Scientist: The binder covers a stretch of strands and loops on the probable glycine cleavage system H protein, where acidic side chains lie beside exposed hydrophobic ones. It is a helical minibinder of 82 residues.

The target sequence is: MGGQVIEVEVAGVRFLLRKDLRYTESDEWARLEDGVATVGITDFAQKELKDIVGVELPEKGRKVKKGEAVATVESIKATADIYAPLSGEIVDVNEKLLDQPELINDDPYGEGWIFKIKVEDPGEFESLLTPEQYVESVRKRKE

The starting binder is: SLTREELIEGYRRGMEALIESMTDDPELKAFLYNSLAQAVARLQARPDLTREQLIKKMKQGVPIMLRVRDVYQRHKAAAAAQ

Predicted structure:
Amino acid sequence: MGGQVIEVEVAGVRFLLRKDLRYTESDEWARLEDGVATVGITDFAQKELKDIVGVELPEKGRKVKKGEAVATVESIKATADIYAPLSGEIVDVNEKLLDQPELINDDPYGEGWIFKIKVEDPGEFESLLTPEQYVESVRKRKE
Amino acid sequence: SLTREELIEGYRRGMEALIESMTDDPELKAFLYNSLAQAVARLQARPDLTREQLIKKMKQGVPIMLRVRDVYQRHKAAAAAQ
Repeated sequence: MGGQVIEVEVAGVRFLLRKDLRYTESDEWARLEDGVATVGITDFAQKELKDIVGVELPEKGRKVKKGEAVATVESIKATADIYAPLSGEIVDVNEKLLDQPELINDDPYGEGWIFKIKVEDPGEFESLLTPEQYVESVRKRKE
Repeated sequence: SLTREELIEGYRRGMEALIESMTDDPELKAFLYNSLAQAVARLQARPDLTREQLIKKMKQGVPIMLRVRDVYQRHKAAAAAQ
């Protein structure tokens, strides 16, 4: 069931990607299944943030637009806004992160998922970055 | 009943008192005060939240600050052991 994993290194940071996901320039990942996208932050992002100590989850039922800040991740290093990769409605949030925010560090593509969006426009998913395009996005920022 | 602004101010004051009770370390206090300021700003930016939603978000602040202290102390102890 899981997709193939790619390991890359950019500017001394080694991180994993999954081939079955799409990505954003602000370090979110999305997996689309049956009109619902599961969203989290990438392995690169969690490594850059260090220990994650908290998550501010969005409200279920909230309608959001692509690019809108909808969640916040707090680490011992910094606070980062998490942006909606797709327009739609928040239909689920990972409340386990309220007690175990370190799941984002330990399993960013699995148990570290943050919220789910019922997608309004499937065409927006096709516009998200592929794994290879995401690597290039990270490379450009770190140069 | 308290206004939205009074709820947010009460939250800020309560969390400041918690920070002062949690630690005397100036670096950790500076981090926690900055984190609190950002949290207050995010609450102020969401006038659309209901009273119940606002209070739910405020309640998340205490576990986060305690976790920050625990992580900070662990890193400090590890550095001292080197």

Colleague: The structures here are computed, as is every verdict on whether a mutation strengthens, weakens or maintains binding; nothing is measured.

Scientist: What happens with V68L, V71E, R74K and H75Q, all in the binder's third helix?

Colleague: This candidate scores above the start and becomes the working design. The longer L68 keeps the contact with target V53 and also reaches target E74 and I76. E71 lies against the same residues as the valine, though its charge is close to the target's acidic D51. Binder positions 74 and 75 give up a salt bridge and a hydrogen bond to D51, and Q75 rests on target I76. Better packing may outweigh the lost polar contacts, but no single mutation can take the credit.

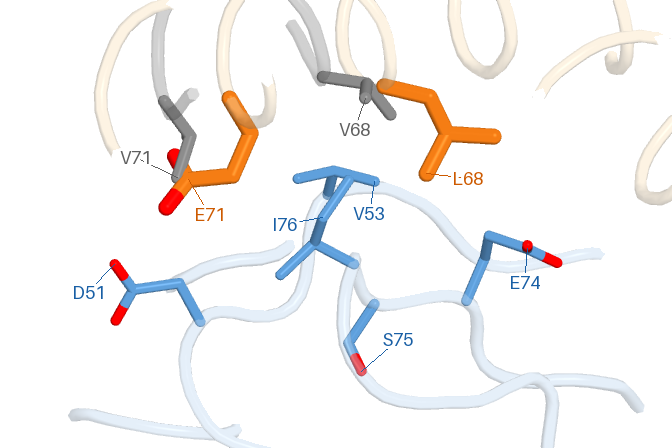
V71E and V68L near target D51, V53, E74 and I76, with old side chains gray, new ones orange and target residues blue. Dashes in these pictures mark polar contacts in a single prediction; the text goes by what most predictions agree on, which may be fewer bonds.

Scientist: And adding G10R in the first helix and S35R in the second?

Colleague: That is a predicted gain, and both carry forward. Serine 35 makes a hydrogen bond to target E74. Arginine forms a salt bridge there, hydrogen-bonds to the backbone of target S75 and I76, and lies against target A78, although binder L68 loses touch with I76. R10 has no lasting contact with the target, so R35 is the likelier contributor, though it is not tested alone.

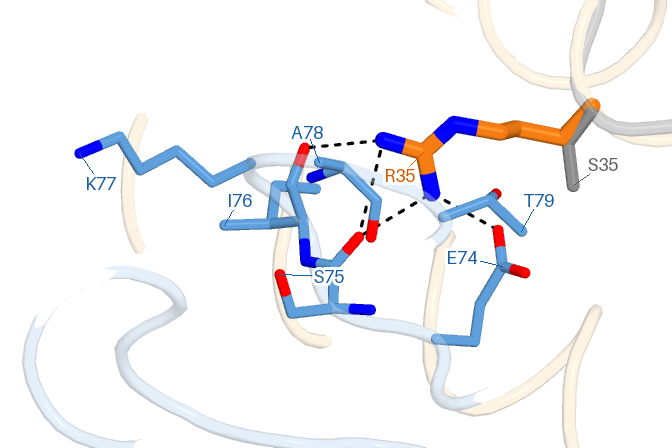
S35R beside target E74, S75, I76 and A78.

Scientist: What about R42K in the second helix, with L49I in the following loop?

Colleague: The pair is predicted to bind worse, so the working design stays. R42 pairs with target E56 and leans on target T72, whereas lysine turns to target D81. I49 only grazes target E59, where leucine sits snugly, and binder K57 loses its hydrogen bond to the backbone of target L57. Keeping a residue's charge or hydrophobicity need not keep its partners.

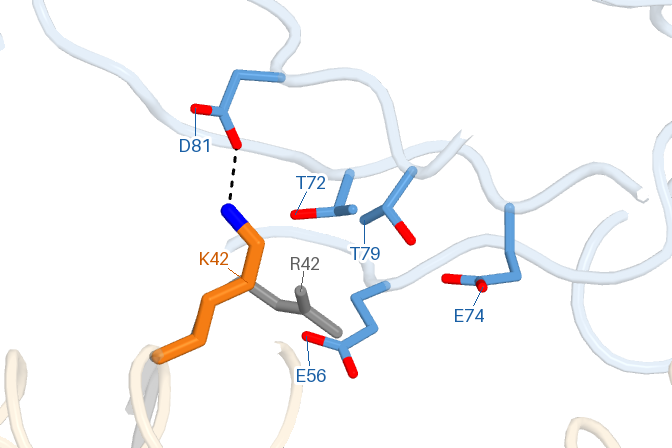
R42K with target E56, T72 and D81.

Scientist: How do R35S, K57E, Q60R and Y72F fare together?

Colleague: They score far below the working design. The candidate has no reliable modelled placement, so I can only describe what it replaces: R35's network around target E74, K57's bonds to target L57 and E59, Q60's contact with target L98 and Y72's with target I76. A glutamate facing E59 could be repelled, but the effects cannot be separated.

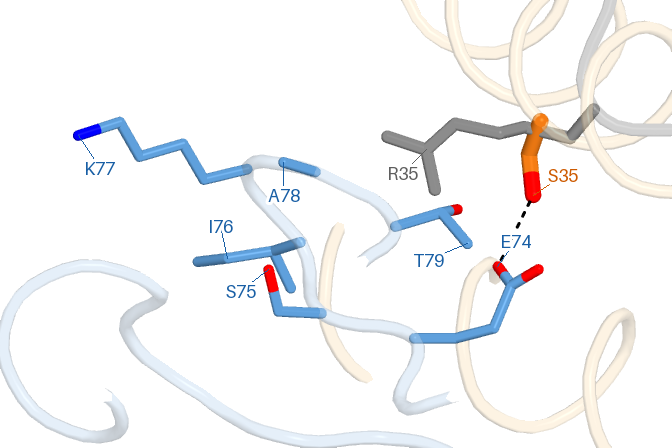
R35S beside target E74, S75, I76 and A78.

Scientist: Suppose R35T is paired with R67S, in the third helix.

Colleague: A large predicted loss follows, again without a trustworthy bound arrangement. In the working design, R67 hydrogen-bonds to the backbone of target V53 and L98 and lies along target V53 and P101. Threonine and serine are probably too short to reach the backbone groups that these arginines hold.

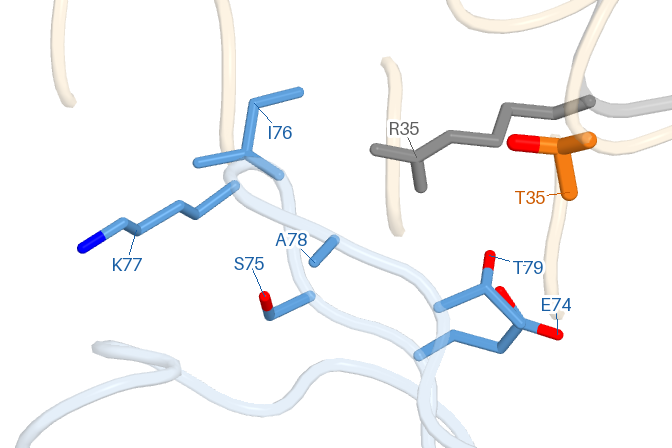
R35T with the target stretch from E74 to T79.

Scientist: What does L68K do by itself?

Colleague: It is predicted to be strongly deleterious. Leucine covers target V53, and the lysine variant cannot be placed with confidence. My inference is that a charged group is costly to bury against that hydrophobic side chain.

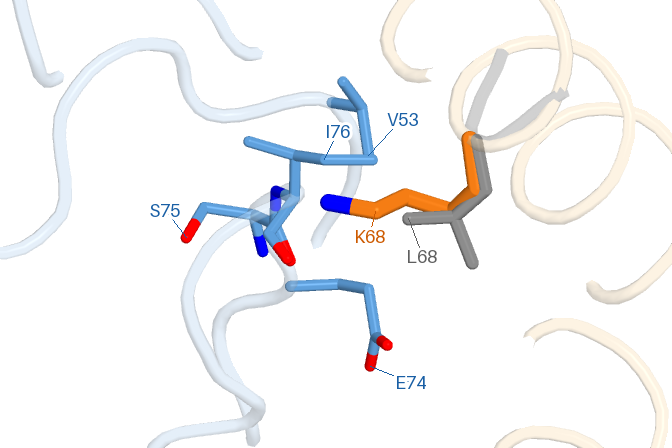
L68K laid onto the earlier design's pose, near target V53, E74 and I76.

Scientist: And L49I combined with K57Q, in the third helix?

Colleague: That combination is expected to hurt. I49 again makes only glancing contact with target E59. Glutamine 57 gives up the lysine's salt bridge to E59 and its hydrogen bond to the target L57 backbone, and merely brushes target E56. Binder D48 also comes near E59, so that acid loses a positive partner and gains a negative neighbour.

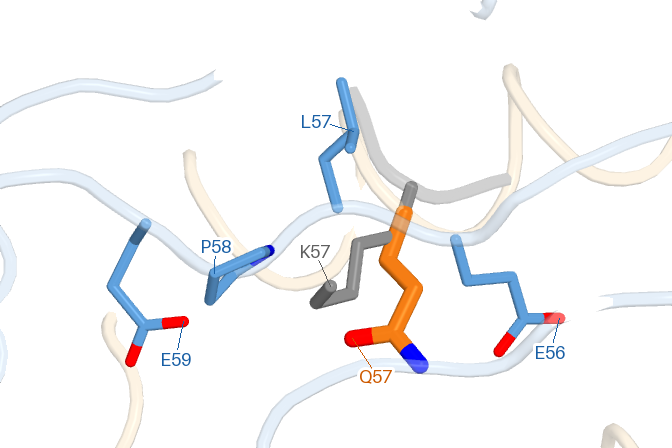
K57Q near target E56, L57 and E59.

Scientist: What if the mutations are R46K, in the loop, and K57L?

Colleague: This candidate is predicted to bind far worse. R46 forms a salt bridge with target E59 and lies against target R62 despite their like charges, while lysine scarcely reaches target A69. Leucine 57 has no polar side-chain group and just skims target E56 and L57. Binder L49 comes off E59 too, which suggests that the grip around this glutamate is largely undone.

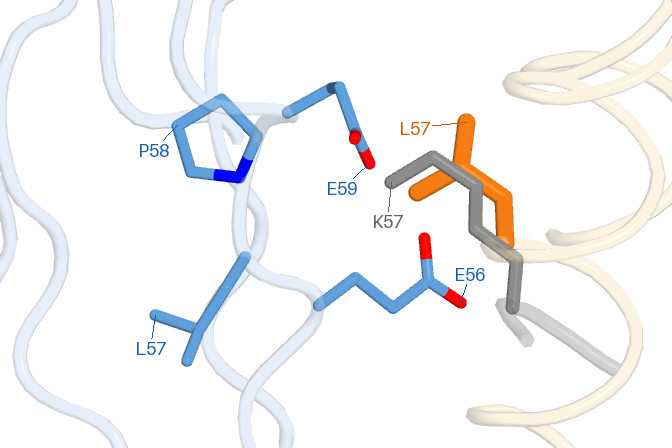
K57L alongside target E56, L57, P58 and E59.

Scientist: How about R42Y with Q60I?

Colleague: It scores well below the working design. Tyrosine trades the arginine's contacts with target E56 and T72 for packing and a hydrogen bond at target D81, and position 60 moves from target L98 to E56. Binder R46, L49 and Q53 all let go of target E59. New salt bridges appear, from binder K56 to E59 and binder K57 to E56, but apparently they do not compensate.

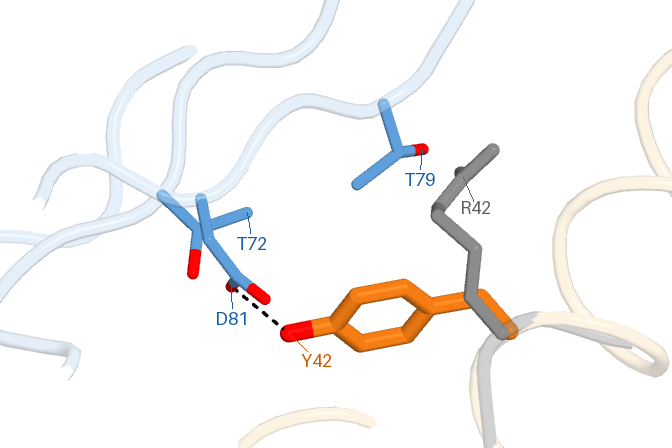
R42Y near target T72, T79 and D81, with the old binder laid onto the new pose.

Scientist: And R46T with Q60D?

Colleague: The predicted loss is large. Neither new side chain stays in contact with the target, so R46's bridge to target E59 and Q60's contact with target L98 disappear. Binder R42 leaves target E56 and T72, and binder L49 leaves E59, despite some new contacts elsewhere. Shorter side chains and a more negative charge plausibly suit this acidic surface poorly.

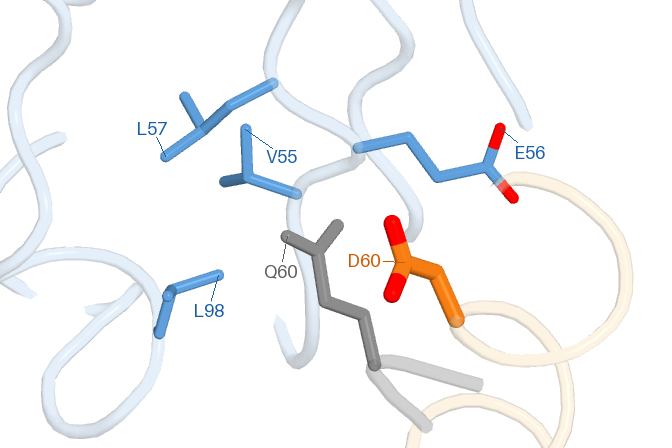
Q60D with target V55, E56, L57 and L98.

Scientist: What about R46Y alone?

Colleague: It is expected to hurt badly. Tyrosine finds no stable partner in place of target E59 and R62, and binder L49 and K57 lose their hold on E59 as well. This isolates position 46 and suggests that the arginine helps keep its neighbours engaged.

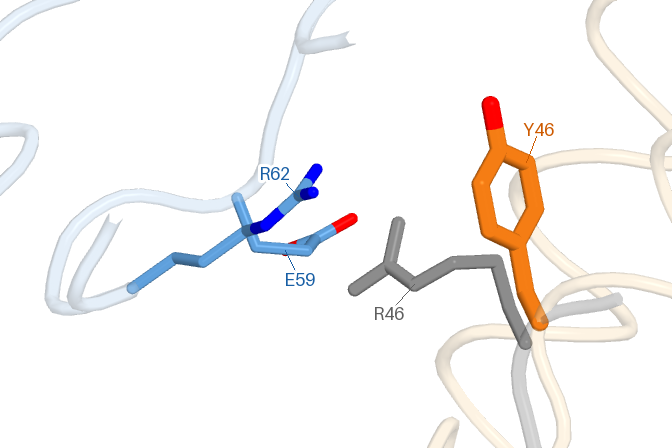
R46Y with target E59 and R62.

Scientist: What comes of Q60M, R67N, L68N and E71L, along the third helix?

Colleague: Together they are predicted to be strongly deleterious, and the bound geometry is uncertain. E71L removes a like charge near target D51, but the candidate also replaces Q60 at target L98, R67 with its backbone hydrogen bonds, and L68 at target V53. Any electrostatic relief seems to be outweighed.

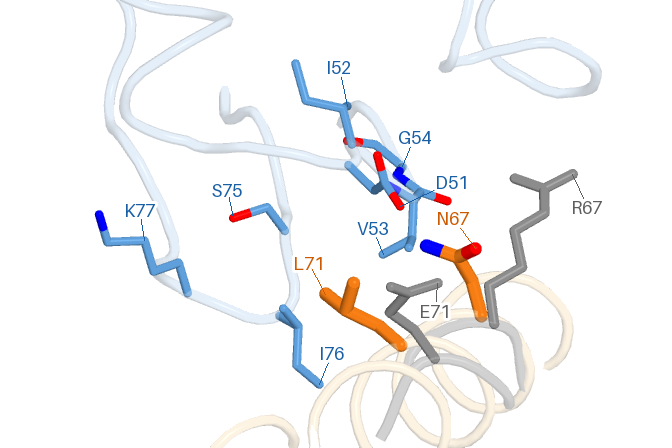
R67N and E71L laid onto the earlier design's pose, near target D51, V53 and I76.

Scientist: And F31Y, in the second helix?

Colleague: It scores far below the working design. Like phenylalanine, tyrosine touches target I76, and it adds a hydrogen bond to that residue's backbone. However, binder R42 shifts from target E56 and T72 to T79 and D81, and binder R46 loses its bridge to target E59. Accommodating the hydroxyl may move the binder enough to break distant contacts.

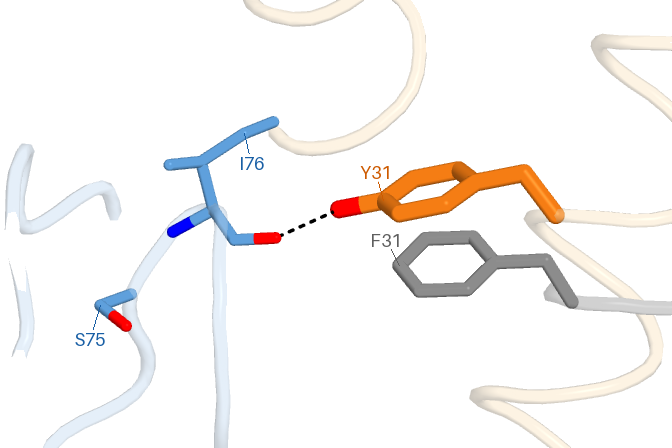
F31Y next to target S75 and I76.

Scientist: What about R35Y and L68Y together?

Colleague: They are predicted to bind much worse. Y68 spreads from target V53 across E74, S75 and I76, with hydrogen bonds to E74 and the S75 backbone. Y35 hydrogen-bonds to target E56 and touches E74, but lacks the arginine's salt bridge and backbone bonds, and binder Q75 leaves I76. The cost could come from losing the arginine, from crowding at 68, or both.

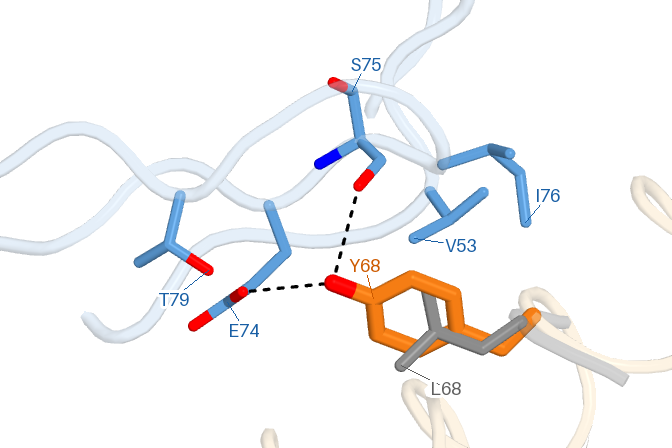
L68Y among target V53, E74, S75 and I76.

Scientist: How does the candidate with R35M, Q53H, I64V and Q75E do?

Colleague: It brings a large predicted loss, with no dependable model of the complex. Methionine cannot reproduce R35's polar bonds. The other mutations alter residues that meet the target: Q53 at E59, I64 at G54 and E74, and Q75 at I76. The contacts cannot tell us which matters most.

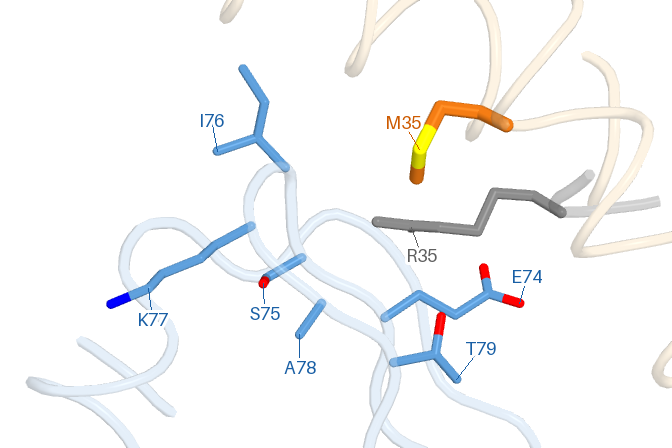
R35M near target E74, S75, I76 and A78.

Scientist: And F31L?

Colleague: That mutation is predicted to be beneficial and joins the working design. Leucine keeps phenylalanine's contact with target I76, and binder L68 regains its own. A smaller hydrophobic side chain may let both helices settle around that isoleucine.

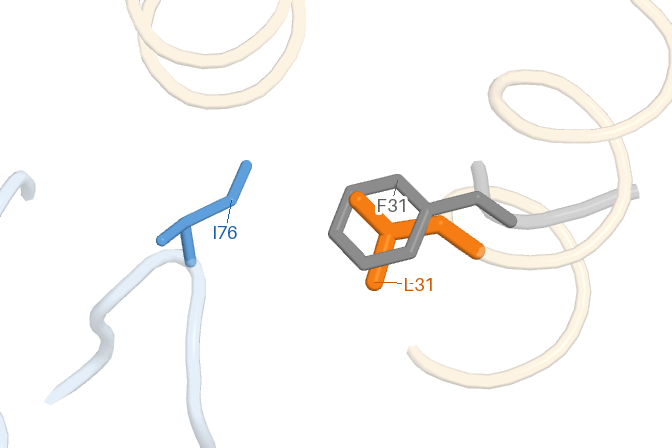
F31L next to target I76.

Scientist: Which design comes out best overall?

Colleague: The one carrying G10R, F31L, S35R, V68L, V71E, R74K and H75Q. It is predicted to bind far better than the start, and its interface is modelled with confidence.

Its sequence is: SLTREELIERYRRGMEALIESMTDDPELKALLYNRLAQAVARLQARPDLTREQLIKKMKQGVPIMLRLRDEYQKQKAAAAAQ

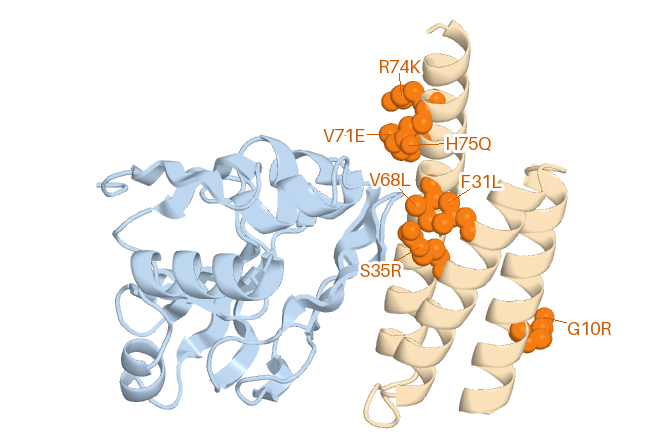
The whole final complex, with the target pale blue, the binder pale orange and side chains that differ from the start as orange spheres.

Scientist: So what does this target want from a binder?

Colleague: The predictions favor long, positive side chains facing its acids: binder R35 at target E74, R42 at target E56 and E74, and R46 and K57 at target E59. They also favor hydrogen bonds to the target's backbone, supplied by binder R35, K57, Q60 and R67. Of these positions only 46 is changed alone, so the rest are inferred from combinations.

On the hydrophobic patch, they favor leucines at binder 31 and 68, covering target I76 and V53, with binder I64, Y72 and Q75 adding packing nearby. They disfavor lysine at 68, tyrosine at 31 or 46, and combinations that replace the interface arginines or K57. Even a new hydrogen bond or salt bridge can accompany a predicted loss when the existing contacts with target E56, E59 or E74 are disturbed.